Scientist: The target is the cell division protein ZapA from Calditrichota, possibly just one domain of it: MAPGHIKVNIFGSEYSLIGDEDDASVKQIAEYVDKKMREIDRSTNISSISRIAILTALNIAEELYQERQYRERLLEQLNEEARKMNHKISELLEE

The starting minibinder has 65 residues: MPSRDEARRQGFEALANGATPTQVMMAYLKEAYEAQGGEEDYSDDTFAFGVELWFAVFERRAANQ

Predicted structure:
Amino acid sequence: MAPGHIKVNIFGSEYSLIGDEDDASVKQIAEYVDKKMREIDRSTNISSISRIAILTALNIAEELYQERQYRERLLEQLNEEARKMNHKISELLEE
Amino acid sequence: MPSRDEARRQGFEALANGATPTQVMMAYLKEAYEAQGGEEDYSDDTFAFGVELWFAVFERRAANQ
């Protein structure tokens, strides 16, 4: 991978980063944060960048919490289905 | 402006109607902005209560899951 310059804009500030120009993840992360900050700015009329950032961080933390909870429930469901399958196989193997 | 107790009640009602903790806080801060005549940033105390409201609604939703 050849290093290059990636420019991202987050809430009116431009950052020049060194990285793989073909890696879309950096731009996707920056765009996601920028979009949330702009939505909060429009919805609340907060003028302080630090307060907008705090609310944005809370919103992202809530999304992360929900994703972790969903993952935990999904794993629990998969384990339950595996236990049901093992029990059925054990029944079929009884003599 | 609603009292803090009324804001909590409104936030829990909004949660029951599908709002997120962030949406509740944003609605509260927008109402505070409008109550100030739409010219100035929130006081430190108003913003701090917004954060408290966010956590109250977050905790209520987590308890309901």

Where do they meet?

Colleague: The binder's second and third helices, and the loop between them, face a mostly helical site. The target offers hydrophobic Ile54, Leu55 and Leu58, charged Arg51 and Glu62, and a largely polar loop from Thr44 to Ser48. All structures and changes in binding here are computed, not measured.

Scientist: In the binder's third helix, Phe58 rests against target Tyr65. Is F58I beneficial, detrimental or neutral?

Colleague: Detrimental, by prediction. The mutant has no reliable bound arrangement to inspect, but isoleucine may be a poor substitute for a ring lying against another ring.

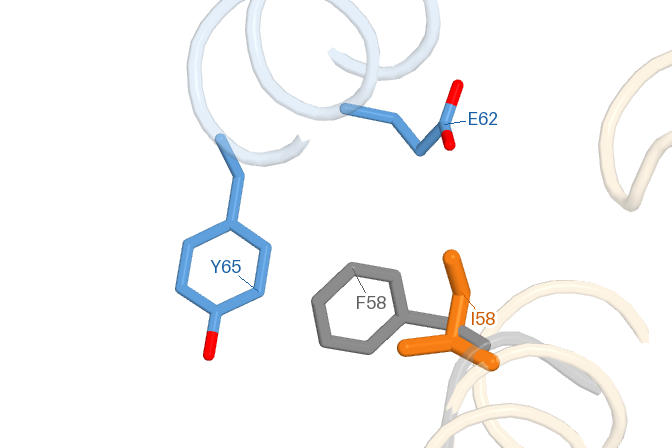
F58I near target Glu62 and Tyr65, with the old side chain gray, the new one orange and target residues blue. The close-ups each come from a single predicted structure, whose polar contacts are dashed; the description keeps to bonds found in a majority of the models.

Scientist: Binder loop residue Asp41 hydrogen-bonds to target Ser47 and forms a salt bridge with Arg51. Does D41Q make the binder stick better?

Colleague: No, predicted binding stays roughly where it was. Glutamine gives up both bonds and simply leans on Ser47, suggesting the charge is dispensable.

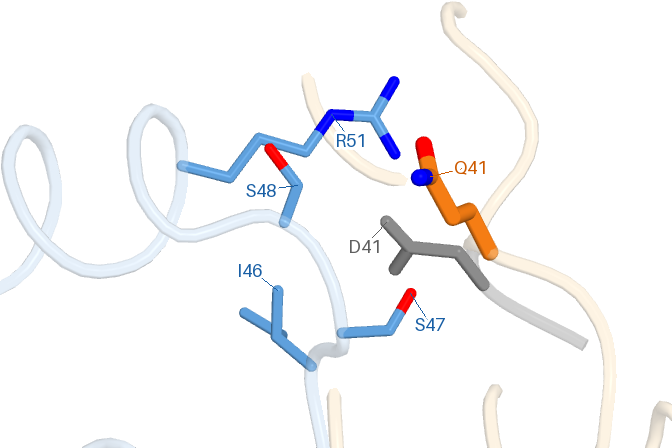
D41Q with target Ile46, Ser47, Ser48 and Arg51.

Scientist: Val51, in the binder's third helix, touches target Leu58. Does V51I improve recognition?

Colleague: No, modelled recognition is essentially unaffected. Isoleucine meets the same leucine, and binder Asp41 gains a hydrogen bond to the target's Ser47 backbone. The extra carbon apparently adds little.

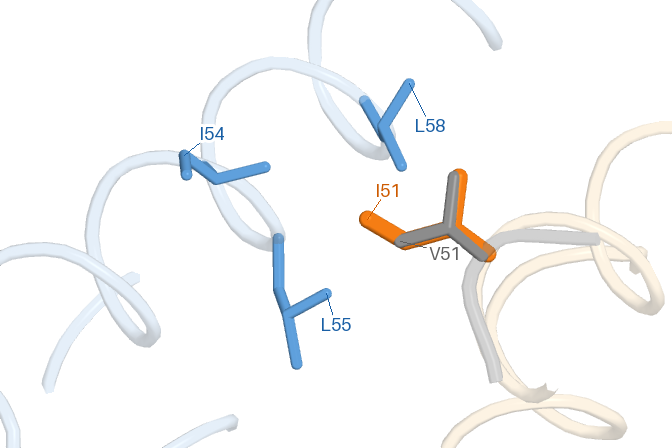
V51I with target Ile54, Leu55 and Leu58.

Scientist: On that helix, Phe47 lies against target Arg51 and Ile54. Would F47D hold on more firmly?

Colleague: No, far less firmly in the prediction, and the binder cannot be placed with confidence. Although aspartate could pair with arginine, it probably sacrifices hydrophobic packing and puts a charge beside Ile54.

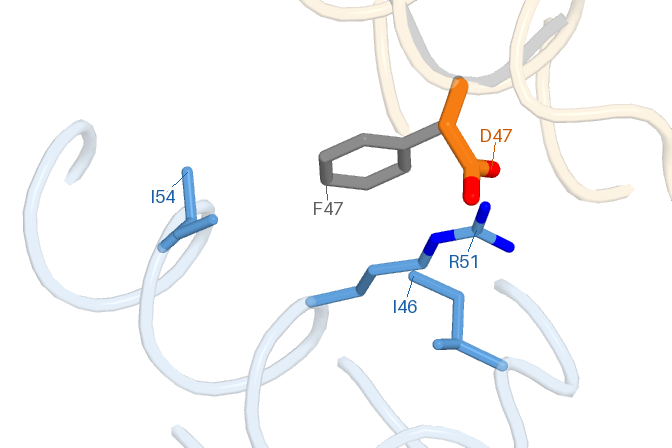
F47D laid onto the earlier design's pose, with target Ile46, Arg51 and Ile54.

Scientist: Pro21, in the binder's second helix, contacts target Glu62. Which label fits P21H?

Colleague: Detrimental to predicted binding. No dependable complex emerges, so the reason is tentative: proline's compact, rigid ring may help shape the start of this helix.

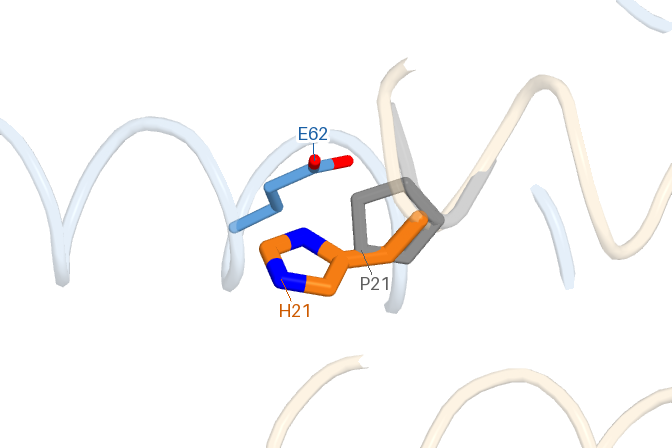
P21H beside target Glu62.

Scientist: Asp44, in the binder's third helix, forms a salt bridge with target Arg51. Does D44N improve binding?

Colleague: No, computed binding is about the same. Asparagine hydrogen-bonds to Arg51 instead, while binder Arg61 loses contact with target Gln66. A neutral polar partner seems sufficient.

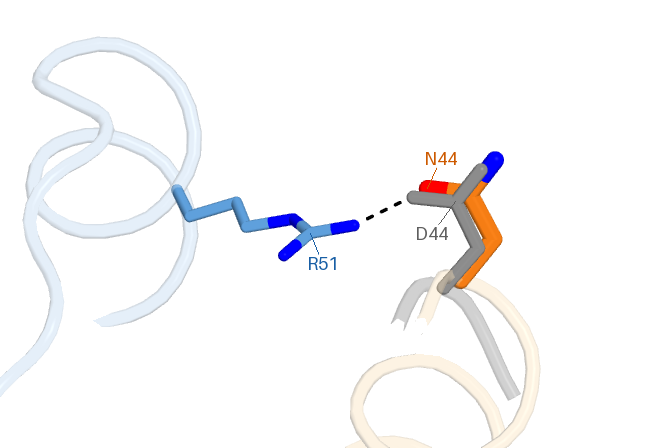
D44N beside target Arg51.

Scientist: Farther along, binder Arg61 pairs with the charge of target Glu62 and touches Gln66. Is recognition better with R61H?

Colleague: No, it is predicted to hold steady. Histidine hydrogen-bonds to Gln66, and the lost salt bridge appears to matter little.

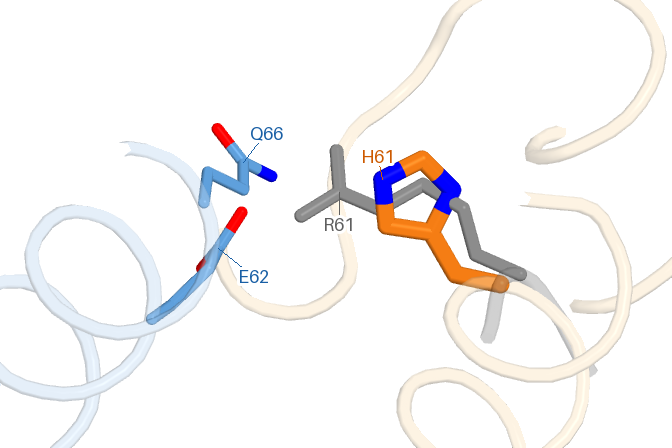
R61H with target Glu62 and Gln66.

Scientist: Back at binder Phe47, against target Arg51 and Ile54, would F47Y give a firmer hold?

Colleague: No, the expected hold is about as firm as before. Tyrosine stays against Arg51 and hydrogen-bonds to its backbone, but loses Ile54. Keeping the ring probably preserves packing that aspartate cannot supply.

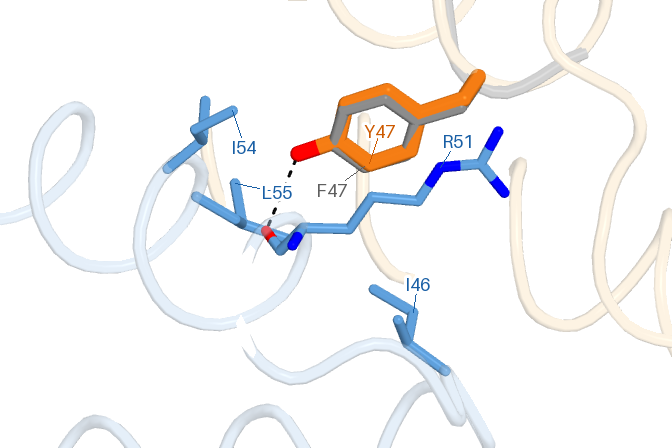
F47Y with target Ile46, Arg51, Ile54 and Leu55.

Scientist: Trp54, in the binder's third helix, covers target Leu58 and Glu62. How would you classify W54G?

Colleague: As detrimental in the prediction, with no trustworthy docked structure. Glycine removes a broad packing surface and may also loosen the helix.

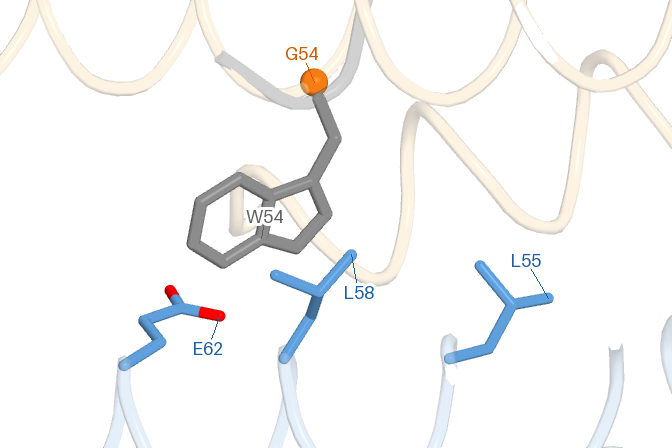
W54G with target Leu55, Leu58 and Glu62.

Scientist: Binder loop residue Tyr42 touches target Ile46, hydrogen-bonds to the Thr44 backbone and uses its own backbone to bond with Arg51. Does Y42V stick better?

Colleague: Yes, it improves predicted binding, and this mutant replaces the starting design as the current lead. Valine keeps only the backbone bond to Arg51, while binder Leu29 now reaches target Leu55 and binder Asp41 meets target Ile46. A smaller side chain may let its neighbours settle closer.

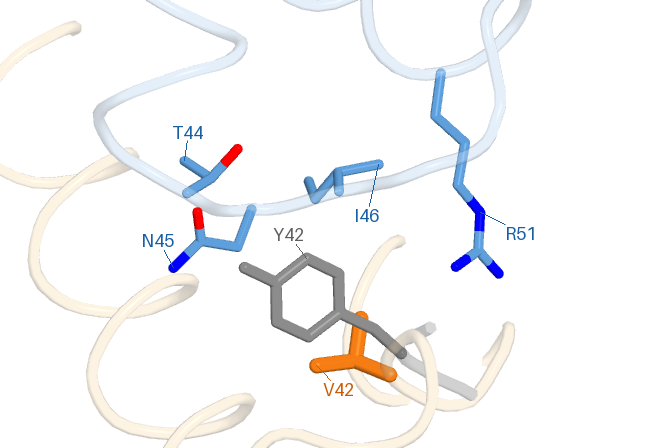
Y42V with target Thr44, Asn45, Ile46 and Arg51.

Scientist: In the current lead's second helix, Thr22 touches target Asn59 and hydrogen-bonds to it and to Glu62, the latter through its backbone too. Does T22N improve recognition?

Colleague: No, modelled recognition worsens. Asparagine still touches Asn59 but makes none of those bonds, and binder Trp54 loses a hydrogen bond to target Glu62. Binder Asp41 also trades target Ile46 and Arg51 for the Ser47 and Ser48 backbones. Threonine's hydroxyl probably has a geometry that the longer amide cannot match.

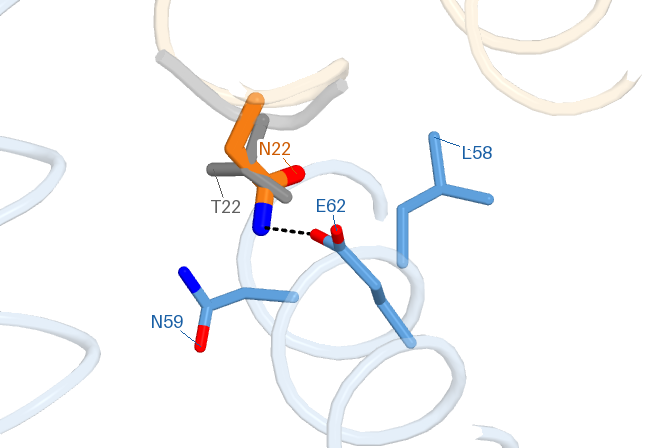
T22N with target Leu58, Asn59 and Glu62.

Scientist: Next door, binder Pro21 sits against target Glu62. Would P21Y hold more firmly?

Colleague: No, less firmly, as computed. Tyrosine keeps that contact and adds a backbone hydrogen bond, but binder Asp41 loses its salt bridge, Trp54 its bond to target Glu62, and Arg61 its contact with target Gln66. As with histidine, a larger residue lacking proline's rigidity may disturb the fit.

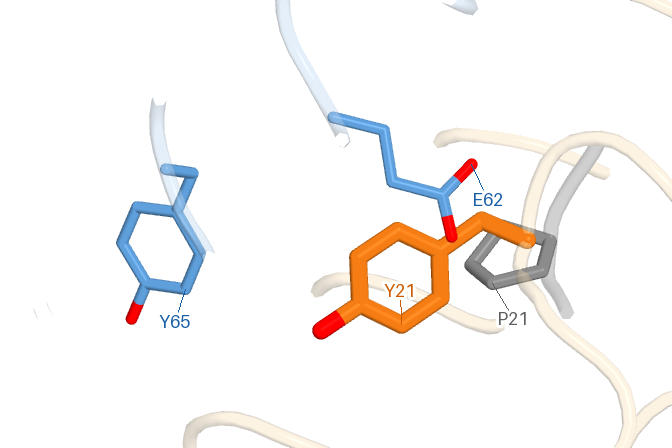
P21Y with target Glu62 and Tyr65.

Scientist: In the current lead, Phe47 touches target Ile46, Arg51, Ile54 and Leu55. What label does F47Y get in this setting?

Colleague: Neutral again, by prediction. Tyrosine keeps Ile46 and Arg51 and bonds to the latter's backbone, but leaves Ile54 and Leu55. Contacts also shift at binder Leu29 and Asp41. The new bond may offset the lost packing.

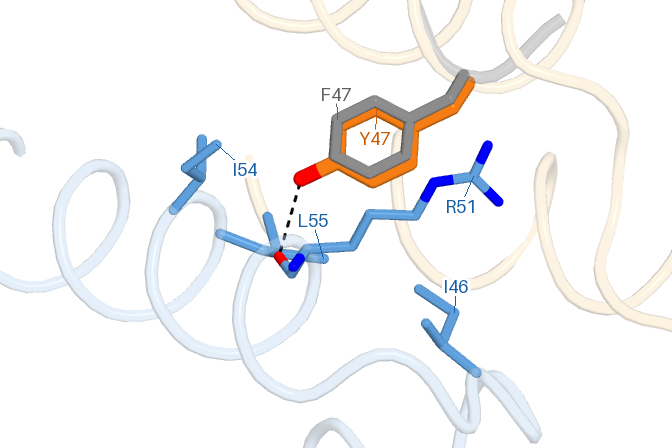
F47Y in the Val42 binder, with target Ile46, Arg51, Ile54 and Leu55.

Scientist: Binder Asp41 now touches target Ile46 and forms a salt bridge with Arg51. Does D41L help it stick?

Colleague: No, it makes predicted binding worse. Leucine lies against Ile46 and Ser47 without the bridge. Since glutamine also lacks the charge and is tolerated in the starting design, this spot likely prefers a polar side chain.

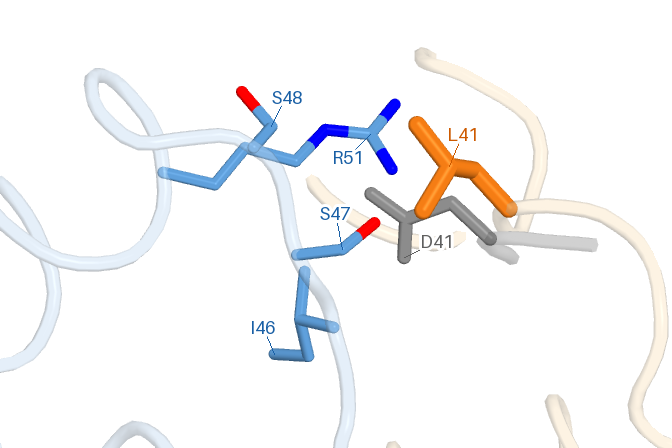
D41L with target Ile46, Ser47, Ser48 and Arg51.

Scientist: Thr20, in the loop before the binder's second helix, only grazes target Glu62. Does T20N confer better recognition?

Colleague: No, computed recognition is much the same. Asparagine has no lasting target contact. Among other shifts, binder Thr22 loses its bonds to target Glu62 while binder Phe58 gains contact there, so the changes may cancel.

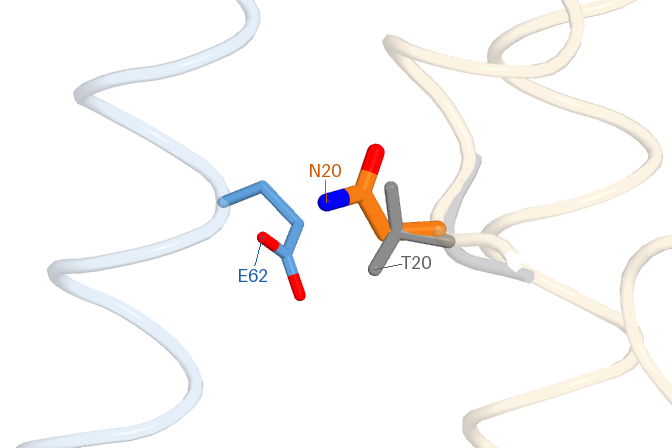
T20N near target Glu62.

Scientist: Met26, in the binder's second helix, lies against target Ile40, Ser43 and Thr44. Would M26I grip more firmly?

Colleague: Yes, more firmly in the prediction, so it joins Y42V in the current lead. Isoleucine keeps Ser43 and Thr44 but loses Ile40. Binder Asp41 exchanges target Ile46 and Arg51 for the Ser47 backbone, and binder Leu29 leaves target Leu55. These contacts don't explain the gain, though a less flexible side chain may cost less to fix in place.

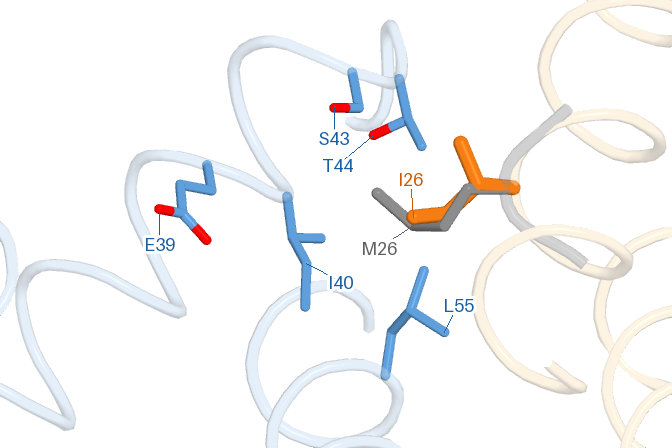
M26I with target Ile40, Ser43 and Thr44.

Scientist: Binder Arg61 still pairs with target Glu62 and touches Gln66. Is R61A beneficial, detrimental or neutral?

Colleague: Neutral, as modelled. Alanine makes no persistent contact, and binder Thr22 and Gln65 lose hydrogen bonds, while binder Ala62 meets target Tyr65. Together with the histidine mutant, this suggests the arginine contributes little.

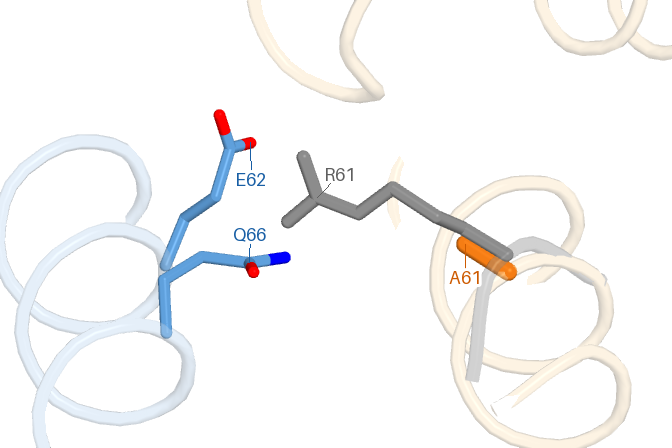
R61A with target Glu62 and Gln66.

Scientist: Lys30, in the binder's second helix, just brushes target Ser43. Does K30N make the binder stick better?

Colleague: Yes, predicted binding improves, and the current lead takes on this mutation too. Asparagine hydrogen-bonds to the backbone of target Ser43 and Asn45. Binder Met25 gains target Leu58, although binder Thr22 and Arg61 lose some contacts. The short amide seems better placed than a long, mobile lysine to pair with the target's backbone.

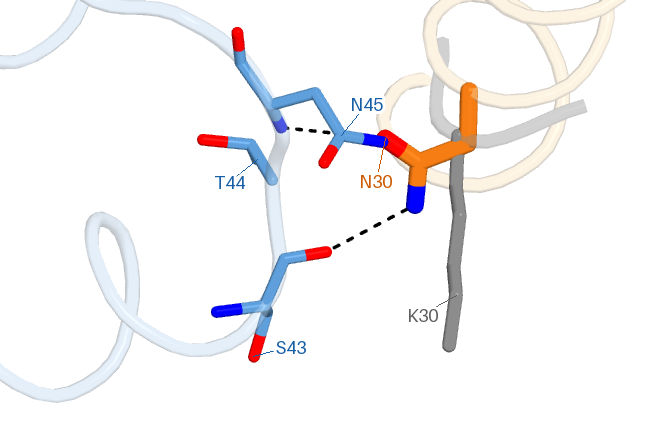
K30N with target Ser43, Thr44 and Asn45.

Scientist: Arg4, in the binder's first helix, makes no regular contact with the target. Does R4E improve recognition?

Colleague: No, predicted recognition is about unchanged. Glutamate also stays clear of the target, though binder Thr22 regains its backbone bond to target Glu62. The charge reversal is probably too remote to matter.

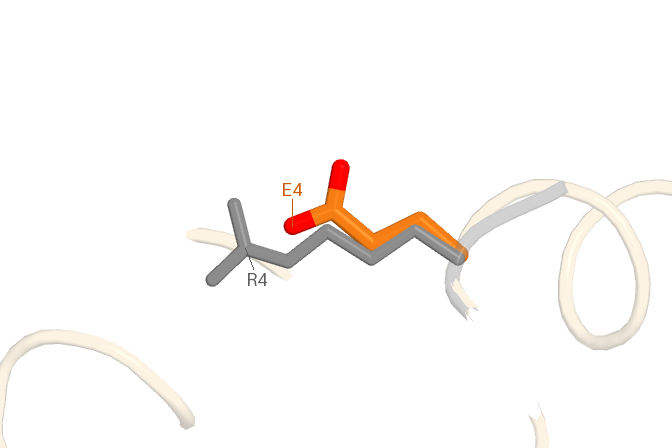
R4E, with no target residue close enough to draw.

Scientist: Which design comes out best overall?

Colleague: The one carrying Y42V, M26I and K30N. It is predicted to bind far better than the start, with a confidently modelled interface: MPSRDEARRQGFEALANGATPTQVMIAYLNEAYEAQGGEEDVSDDTFAFGVELWFAVFERRAANQ

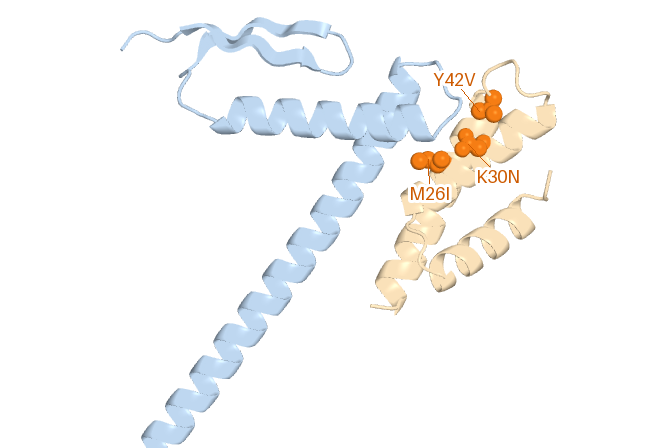
The final complex, with the target pale blue, the binder pale orange and side chains that differ from the start as orange spheres.

Scientist: What does this target want from a binder?

Colleague: The predictions favor aromatic residues along the binder's third helix: phenylalanine or tyrosine at 47 against target Arg51, Trp54 over target Leu58 and Glu62, and Phe58 against target Tyr65. On the second helix, they favor rigid Pro21 and hydroxyl-bearing Thr22 near target Asn59 and Glu62, branched Ile26 against target Ser43 and Thr44, and the Asn30 amide bonding to the target's backbone. In the binder's loop, they prefer a polar residue at 41 and compact valine over tyrosine at 42.

The charges at binder positions 41, 44 and 61 each look replaceable. The predictions argue against removing the third helix's aromatic contacts, especially with aspartate at 47, and against bulky rings at 21, asparagine at 22 or leucine at 41.